# A minibinder on the strand surface of a YbjN domain

The surface that the binder covered was built mostly from β-strands, with exposed hydrophobic and aromatic side chains lying among charged ones. It belonged to a YbjN domain-containing protein from a Cyclobacteriaceae bacterium, and the binder was a 64-residue miniprotein. All structures and binding outcomes here were computed predictions, with no laboratory measurement behind them.

Target sequence: MKVVEIVKAYAESIEAKYSSYDETKAAVIVPIGQHRHQTVLAELRNINGVPYISLTSKISNKEAIKDKDIYERQKNLLFGKLVIEKDYLEIRAYLENTMSHDLIKEVFNEIAAFADIYEKKYTGKDIF

Starting binder: MKTREEKLEFVKAEAEYIFDKFGEVKSAGITQFISYVNDDDDDEPVIVDFKTKEEIIKYVDSLQ

Structure prediction before any mutation:
């Protein structure tokens, strides 16, 4: 399972642009509608010696978020988890070799859509 | 409809995120990054090849 092939297949299925950085790292620019876009990063990770492809998208810089509503937002995610890493609040999911292309597409779609929704809630004018 | 300033902020924020997560790529591969270049077309992002975070900051500053 190769990161670039997964990202390319998804990007082509939604007519979106993508970038390849190396064999283990790629990004896709997901159109959300209303001239909005959300970047999803794909990276090969080793977890206890087992390779996984992680999909991640930024919600905010962690300093902008001191909101306990994160627990409630977690309930809306079927595949992703809210995490804080390297000073970012993110949504992250892991792909498995056995996932169908349709299921992988659903994971990408969840991450992009909810990262955009939550970004608006935590960094936009609507929060407070 | 996003303003020019909002588009430049998006480019800067996405550049920072990608480089903080992926770092610089120094292999034969190309490090690419997302930018909005102009408003003449629709709001579709344009991929611009950058090697470092500093190059992205310089690029965005040159558009202001």
């Amino acid at each position: 399972m190769k990161v670039v092939e997964i990202v390319k297949a998804y990007a082509e299925s939604i007519e979106a642009k993508y970038s390849s950085y190396d064999e283990t790292k790629a990004a896709v620019i997901v159109p959300i509608g209303q001239h909005r876009h959300q970047t999803v990063l794909a990276e090969l990770r080793n977890i206890n010696g087992v390779p996984y492809i992680s999909l991640t998208s930024k919600i905010s810089n962690k300093e902008a978020i001191k909101d306990k509503d994160i627990y409630e937002r977690q309930k809306n995610l079927l595949f992703g988890k809210l995490v804080i890493e390297k000073d970012y609040l993110e949504i992250r999911a892991y792909l498995e070799n056995t996932m169908s292309h349709d299921l992988i597409k659903e994971v990408f779609n969840e991450i992009a859509a909810f990262a955009d929704i939550y970004e608006k809630k935590y960094t936009g004018k609507d929060i407070f | 409809m996003k303003t020019r300033e909002e588009k430049l902020e998006f480019v800067k924020a996405e550049a920072e995120y990608i480089f903080d997560k992926f770092g610089e790529v120094k292999s034969a591969g190309i490090t690419q990054f997302i930018s909005y270049v102009n408003d003449d077309d629709d709001d579709e992002p344009v991929i611009v090849d950058f090697k470092t975070k500093e190059e992205i900051i310089k690029y965005v500053d040159s558009l202001q």

Each variant was made from the running best, initially the starting binder, and compared with it. Swaps came in pairs, so an outcome belonged to both together. Swap positions always refer to the binder.

## Helix 1 and its neighbours

The first variant swapped E to A at position 14, in helix 1, and V to L at loop position 25. The predicted verdict was detrimental. Binder E14 had made a hydrogen bond to target T39 and a salt bridge with target K58, while V25 only grazed the target. The variant could not be placed reliably, but alanine can make neither of those bonds, a plausible cost.

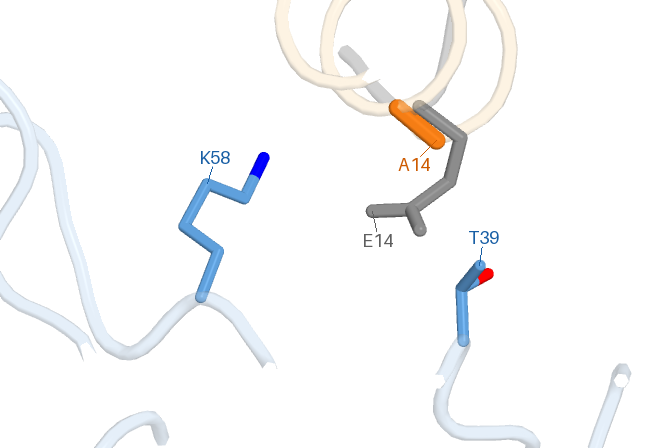
E to A at position 14 near target T39 and K58, overlaid on the earlier pose, with the old side chain gray, the new one orange and target residues blue. In every panel, a dashed line is a polar contact in that particular model; the text goes by what most predictions agree on, which may be fewer bonds.

With K to W at position 21 and I to T at position 30, the binder's modelled hold was weaker. Binder K21, in helix 1, had rested on target L41 and formed salt bridges with target E85 and E90, despite nearby target R45 and R92. I30, in helix 2, had made little contact. The new pose was uncertain, though tryptophan could not have kept those salt bridges.

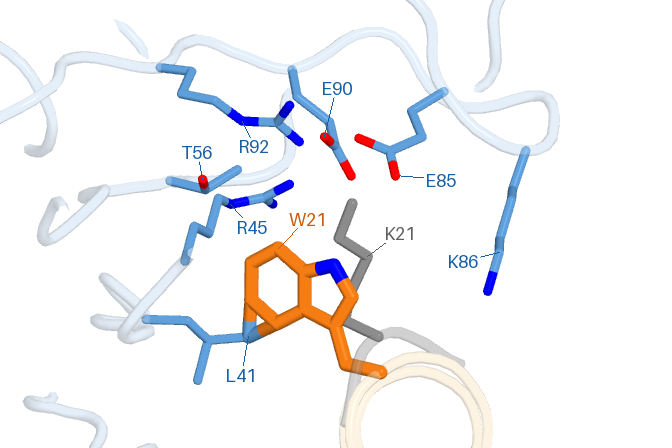
K to W at position 21, with target L41, E85 and E90.

Once A to V at position 13 and Q to L at position 32 were introduced, predicted binding was about as tight as before. Binder A13, in helix 1, had only brushed target K58, and Q32, in helix 2, had a backbone hydrogen bond with target Y21. No dependable pose emerged, so this was weak evidence of tolerance.

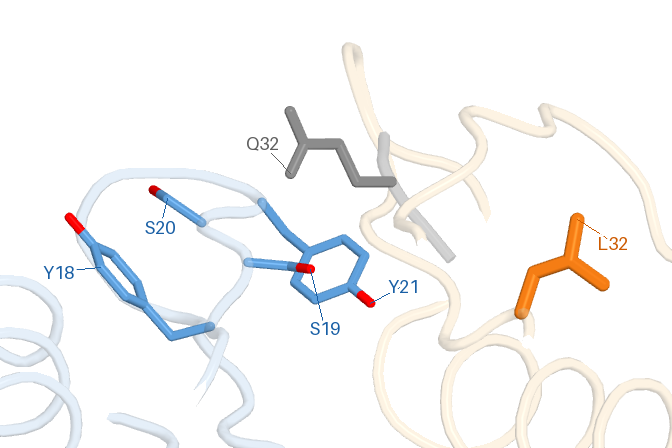
Q to L at position 32, overlaid on the earlier pose beside target Y18 to Y21.

A to R at position 13 with D to S at position 20 was flagged as probably neutral for predicted affinity. Binder R13 stayed at the fringe of target K58. Further along helix 1, D20 had packed against target Y88 and hydrogen-bonded to it, whereas serine made a backbone hydrogen bond with target K86. One polar contact may have stood in for another.

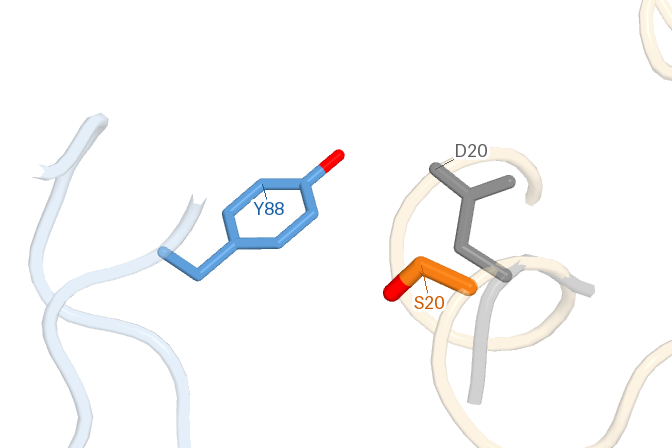
D to S at position 20, with target Y88.

In silico, A to G at position 13 with Q to R at position 32 left affinity about unchanged. Glycine still just skimmed target K58, and binder R32 bonded to the backbone of target Y18 in place of the link to target Y21. Neither position seemed demanding in this design.

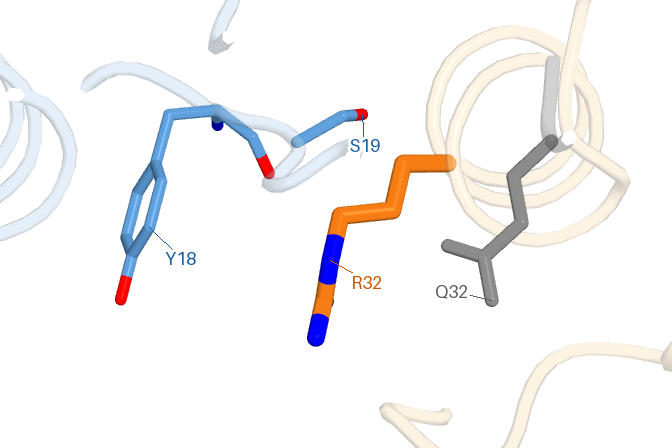
Q to R at position 32 near target Y18 and S19, with the old binder overlaid on the new pose.

Following E to R at position 14 and F to D at position 22, the complex was predicted to be less stable. Binder F22, in helix 1, had nestled against target Y21, K25, A26, L41 and E43. The pose became unreliable, and either swap could have been responsible: aspartate put a charge where a ring had packed, and arginine reversed the charge facing target K58.

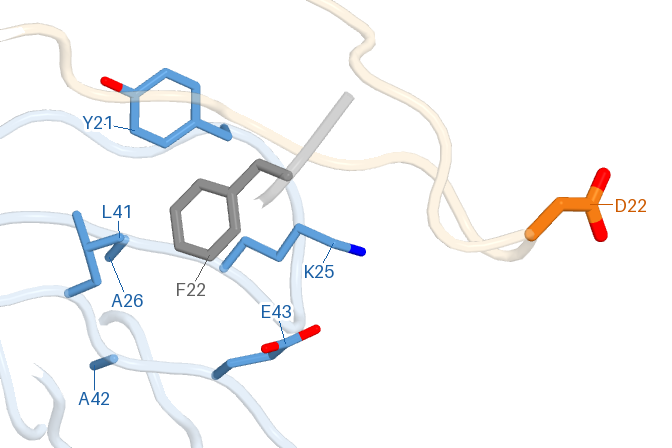
F to D at position 22, overlaid on the earlier pose among target Y21, K25, A26 and L41.

The next variant combined K to E at position 21 with E to R at loop position 44, and the computed verdict was unfavorable. Binder E44 had no lasting target contact, and the variant found no convincing placement. Glutamate at 21 might have suited the target's arginines, but it would also have faced target E85 and E90, the lysine's former partners.

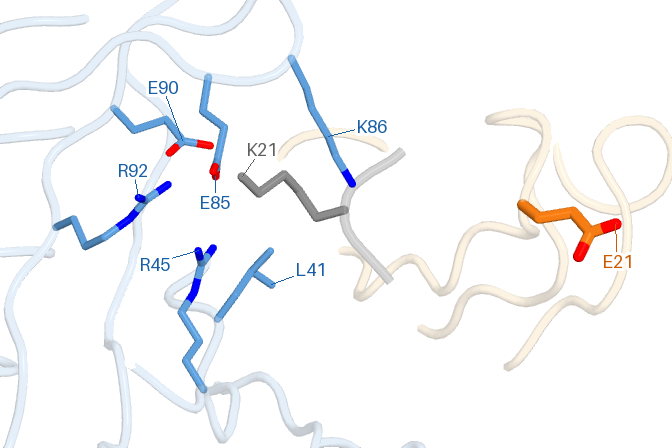
K to E at position 21, overlaid on the earlier pose near target R45, E85, E90 and R92.

## Helix 2 and the surface around target Y21

In the variant with A to M at position 13 and G to D at position 29, the predicted hold was far stronger. Binder M13 only brushed target K58 and I127. In helix 2, G29 had made no stable contact, but aspartate hydrogen-bonded to target S19 and Y21 and packed against that tyrosine. A short carboxylate is a natural partner for two hydroxyl groups.

The pose also shifted. Binder F10 gained packing on target I127 and F128, binder Y17 gained a hydrogen bond to target T56, and binder F22 left target E43. The aspartate offered the clearer explanation, although it was never tested alone. Both swaps entered the running best.

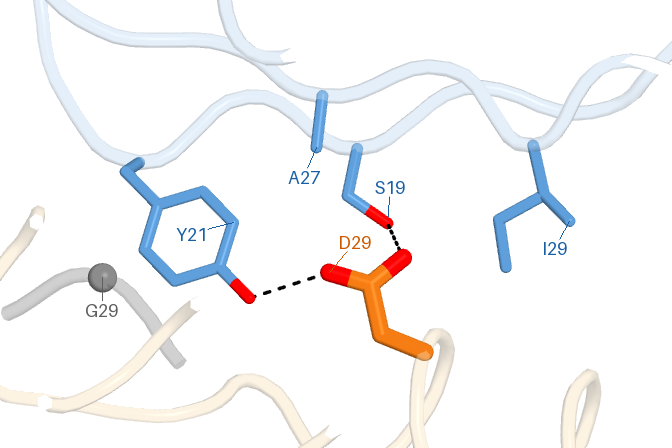
G to D at position 29 with target S19 and Y21, the old binder overlaid on the new pose.

Once E to K at position 5 and V to I at position 37 were added, the design became a tighter binder in the model. Neither position, in helix 1 and helix 2 respectively, had a steady target contact before or after, so the contacts did not explain the gain. Both swaps were carried forward.

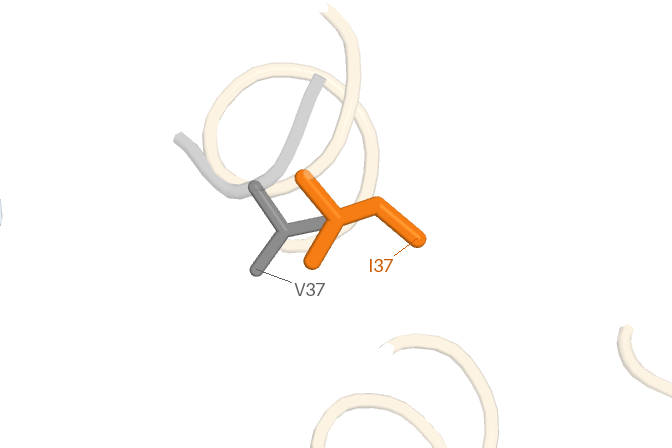
V to I at position 37, with no target residue near enough to be drawn.

## The hydrophobic middle of the interface

I to F at position 18 with F to H at position 22 was flagged for a large predicted loss of affinity. Binder I18, in helix 1, had packed on target Y21 and T39, and F22 shared that tyrosine. No trustworthy pose remained. The bulkier residue at 18 may have crowded the patch, or the more polar ring at 22 may have matched it poorly.

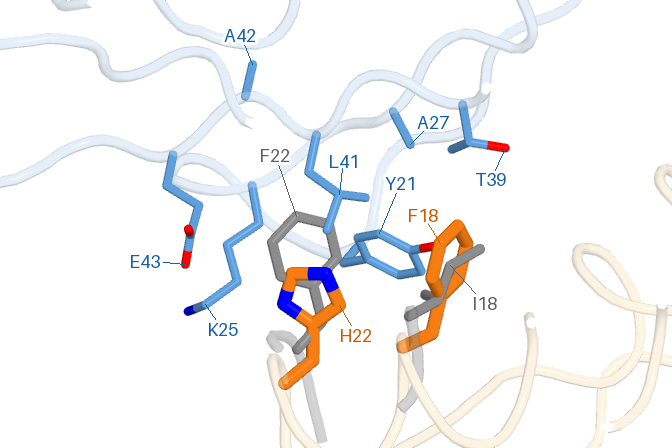
I to F at position 18 and F to H at position 22, with target Y21, T39 and L41.

In silico, I to T at position 18 with D to W at position 20 lowered affinity sharply. Binder T18 lay against target Y21 and L41 but offered less hydrophobic surface than isoleucine. W20 packed on target E85, K86 and Y88 without the aspartate's hydrogen bonds to the latter two. Elsewhere, binder D43 gained a salt bridge with target K17, while binder K26 lost its backbone bond with target Y21. The new contacts apparently did not repay what was given up.

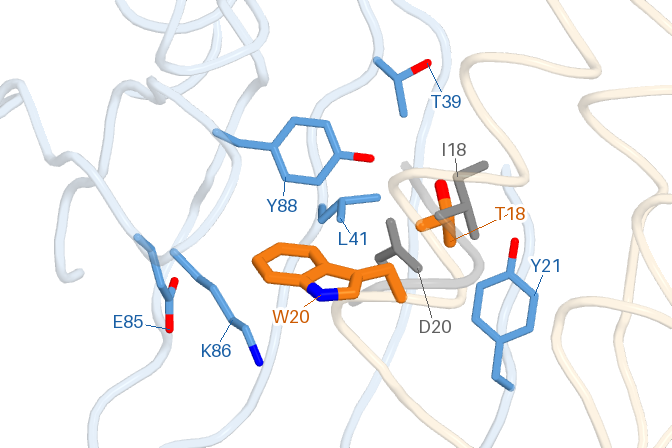
I to T at position 18 and D to W at position 20, with target Y21, L41, K86 and Y88.

Following F to R at position 22 and Q to D at position 32, the modelled complex was much less stable. Binder Q32 had by then been resting on target I29, so both swaps brought charges to hydrophobic contacts. The pose was unresolved, but the result again suggested that the site around target Y21 and L41 preferred a nonpolar ring.

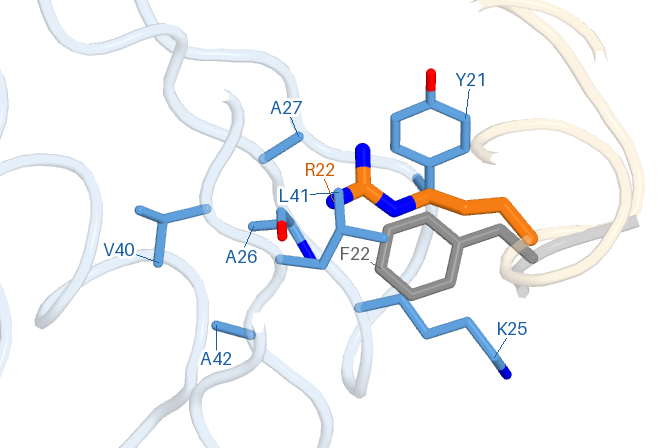
F to R at position 22, overlaid on the earlier pose near target Y21, K25 and L41.

## The flanks, from target I29 to the C-terminal loop

For F to L at position 33 with Y to F at position 36, both in helix 2, the predicted verdict was inconsequential. Leucine kept the packing on target I29, while binder F36 retained target H37 but slipped off I29. These conservative swaps left the patch hydrophobic, which may have been enough.

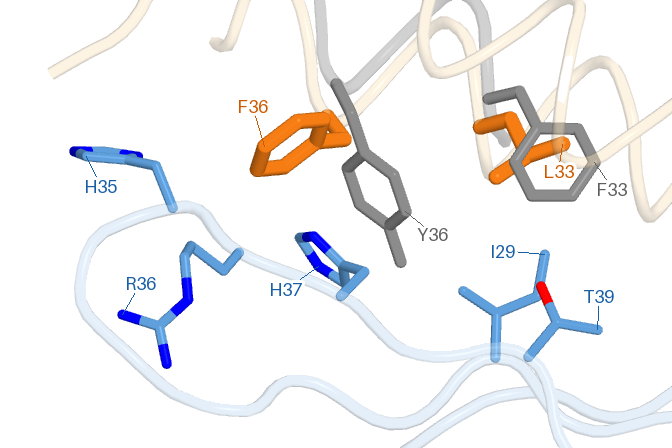
F to L at position 33 and Y to F at position 36, with target I29 and H37.

With K to R at loop position 2 and E to L at position 14, the computed hold was far weaker. Binder K2 had lacked a steady contact, whereas arginine formed salt bridges with target E119 and D126 and packed on target D126 and I127. L14 touched target T39 but gave up the hydrogen bond to it and the salt bridge with target K58. Binder I18 also lost target T39. New bonds at the periphery seemingly could not offset these more central losses.

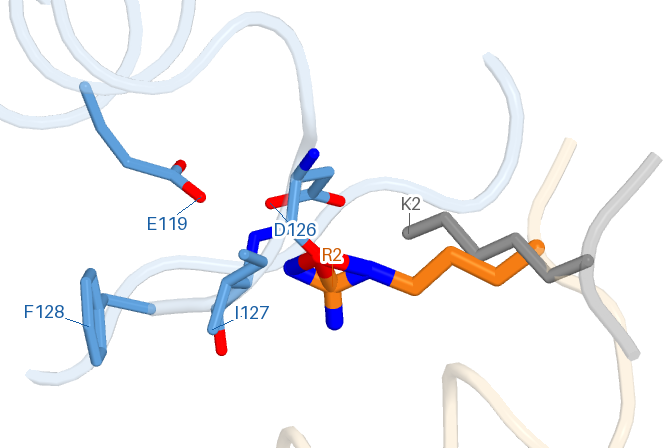
K to R at position 2 near target E119, D126 and I127, with the old binder overlaid on the new pose.

## Both helices along the strands

Once E to P at position 16 and D to E at position 29 were introduced, the design was predicted to bind much more weakly. Binder E16 had hardly reached target Y88, but proline lacks a backbone NH and could have disrupted helix 1. Glutamate may also have been too long to bond with target S19 and Y21 as aspartate had. Without a reliable pose, both explanations stayed open.

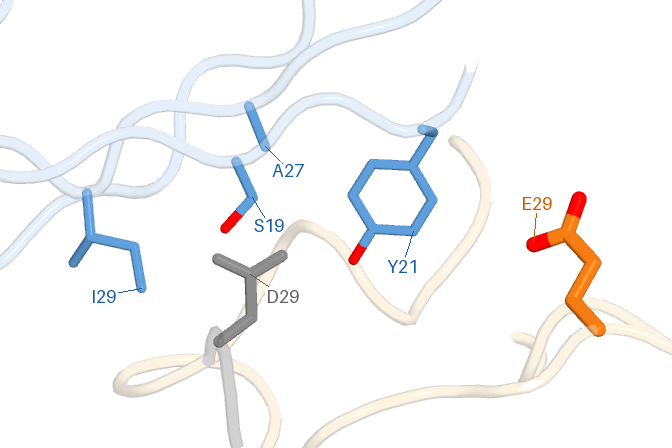
D to E at position 29, overlaid on the earlier pose beside target S19 and Y21.

A to L at position 28 with D to F at position 29 drew a flag for a steep drop in predicted affinity. Binder L28, in helix 2, skimmed target Y18 and S19, little more than alanine had done. F29 packed on target S19, A27, I29 and T39, but the hydrogen bonds to target S19 and Y21 were gone. This site appeared to reward a polar fit over hydrophobic coverage.

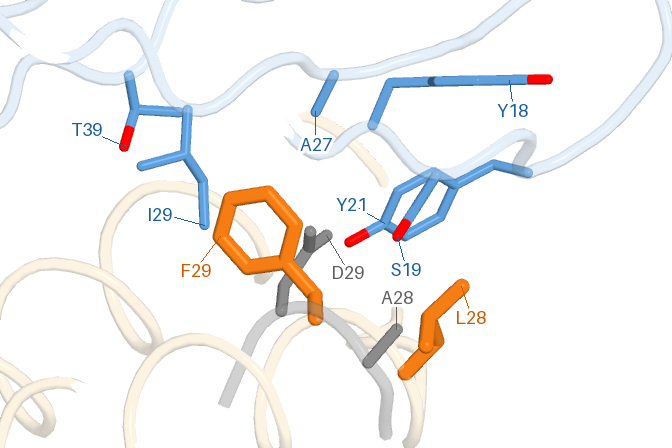
A to L at position 28 and D to F at position 29, with target S19, Y21, A27 and I29.

In silico, S to G at position 27 with Y to F at position 36 raised affinity. Position 27, early in helix 2, had no steady target contact either way, and binder F36 packed on target I29 and H37 as tyrosine had. Binder Q32 gained packing on target K17, while E14 lost its hydrogen bond to target T39. These contacts did not clearly explain the gain. F36 had earlier been part of a neutral pair, which hinted at a role for the glycine without isolating it. Both swaps joined the running best.

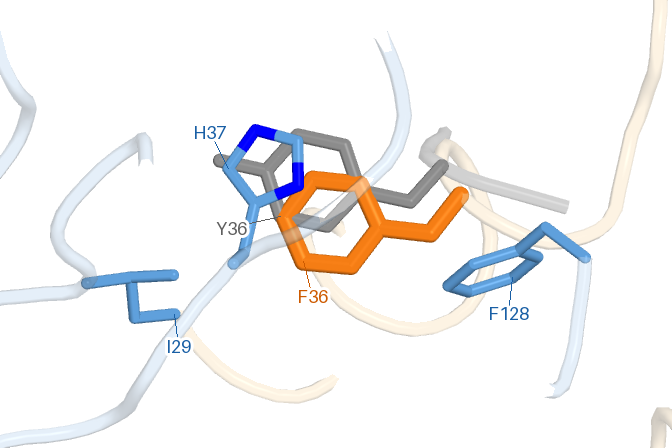
Y to F at position 36, with target I29, H37 and F128.

Following Q to N at position 32 and K to E at loop position 51, the predicted complex was less stable. Asparagine packed on target K17 and I29 just as glutamine had, and position 51 stayed out of steady contact. The contacts left this loss unexplained.

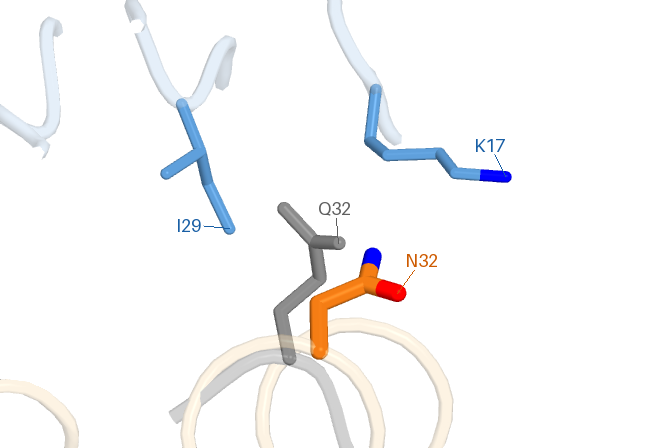
Q to N at position 32, with target K17 and I29.

For E to T at position 14 with Y to V at position 17, the computed verdict was strongly detrimental. Binder Y17, in helix 1, had packed on target L41, S57, K58 and Y88 and hydrogen-bonded to target T56 and E90. Valine had neither that reach nor the hydroxyl, and threonine could not replace E14's salt bridge. The binder adopted a different pose, with T14 bonded to target S19 and V17 against target K17, suggesting that the original pair had helped to anchor the helix.

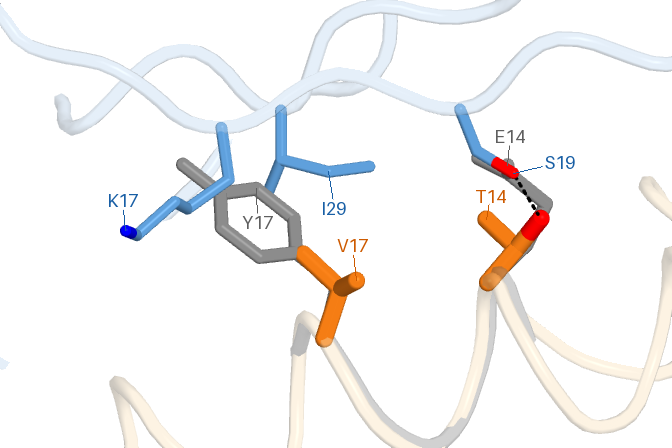
E to T at position 14 and Y to V at position 17 near target K17, S19 and I29, with the old binder overlaid on the new pose.

## The whole interface

The best design overall carried E to K at position 5, A to M at 13, S to G at 27, G to D at 29, Y to F at 36 and V to I at 37. It was predicted to bind far better than the start, with a confidently modelled interface.

Final binder: MKTRKEKLEFVKMEAEYIFDKFGEVKGADITQFISFINDDDDDEPVIVDFKTKEEIIKYVDSLQ

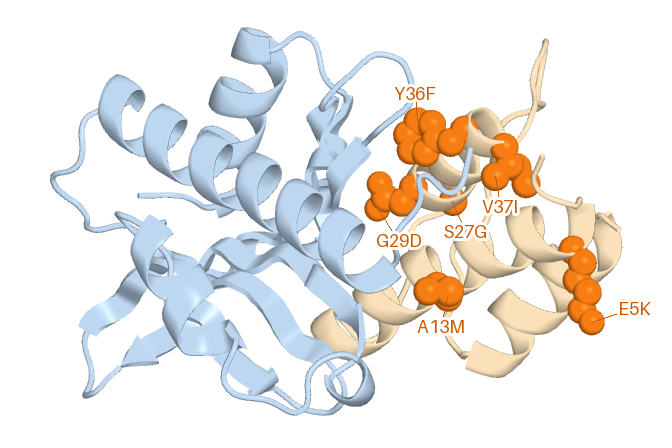
The final complex, with the target pale blue, the binder pale orange and the side chains that differ from the start shown as orange spheres.

With the caution that no swap was tested alone, the predictions favored a helix 1 that combined packing with matched charges. Binder Y17 supplied a ring and a hydroxyl near target L41, T56, Y88 and E90, while I18 and F22 covered the patch around target Y21. An acid at 14 faced target K58, a lysine at 21 paired with target E85 and E90, and a small polar residue suited position 20 beside target K86 and Y88. Binder F10 added packing on target I127 and F128.

On helix 2, the predictions favored a short acid at 29 for target S19 and Y21, glutamine at 32 in the later designs, and hydrophobic side chains at 33 and 36 over target I29 and H37. They disfavored polar or charged residues at 22, a change of size at 18, proline within helix 1, and trading the polar contacts at 14, 20, 21 or 29 for hydrophobic bulk.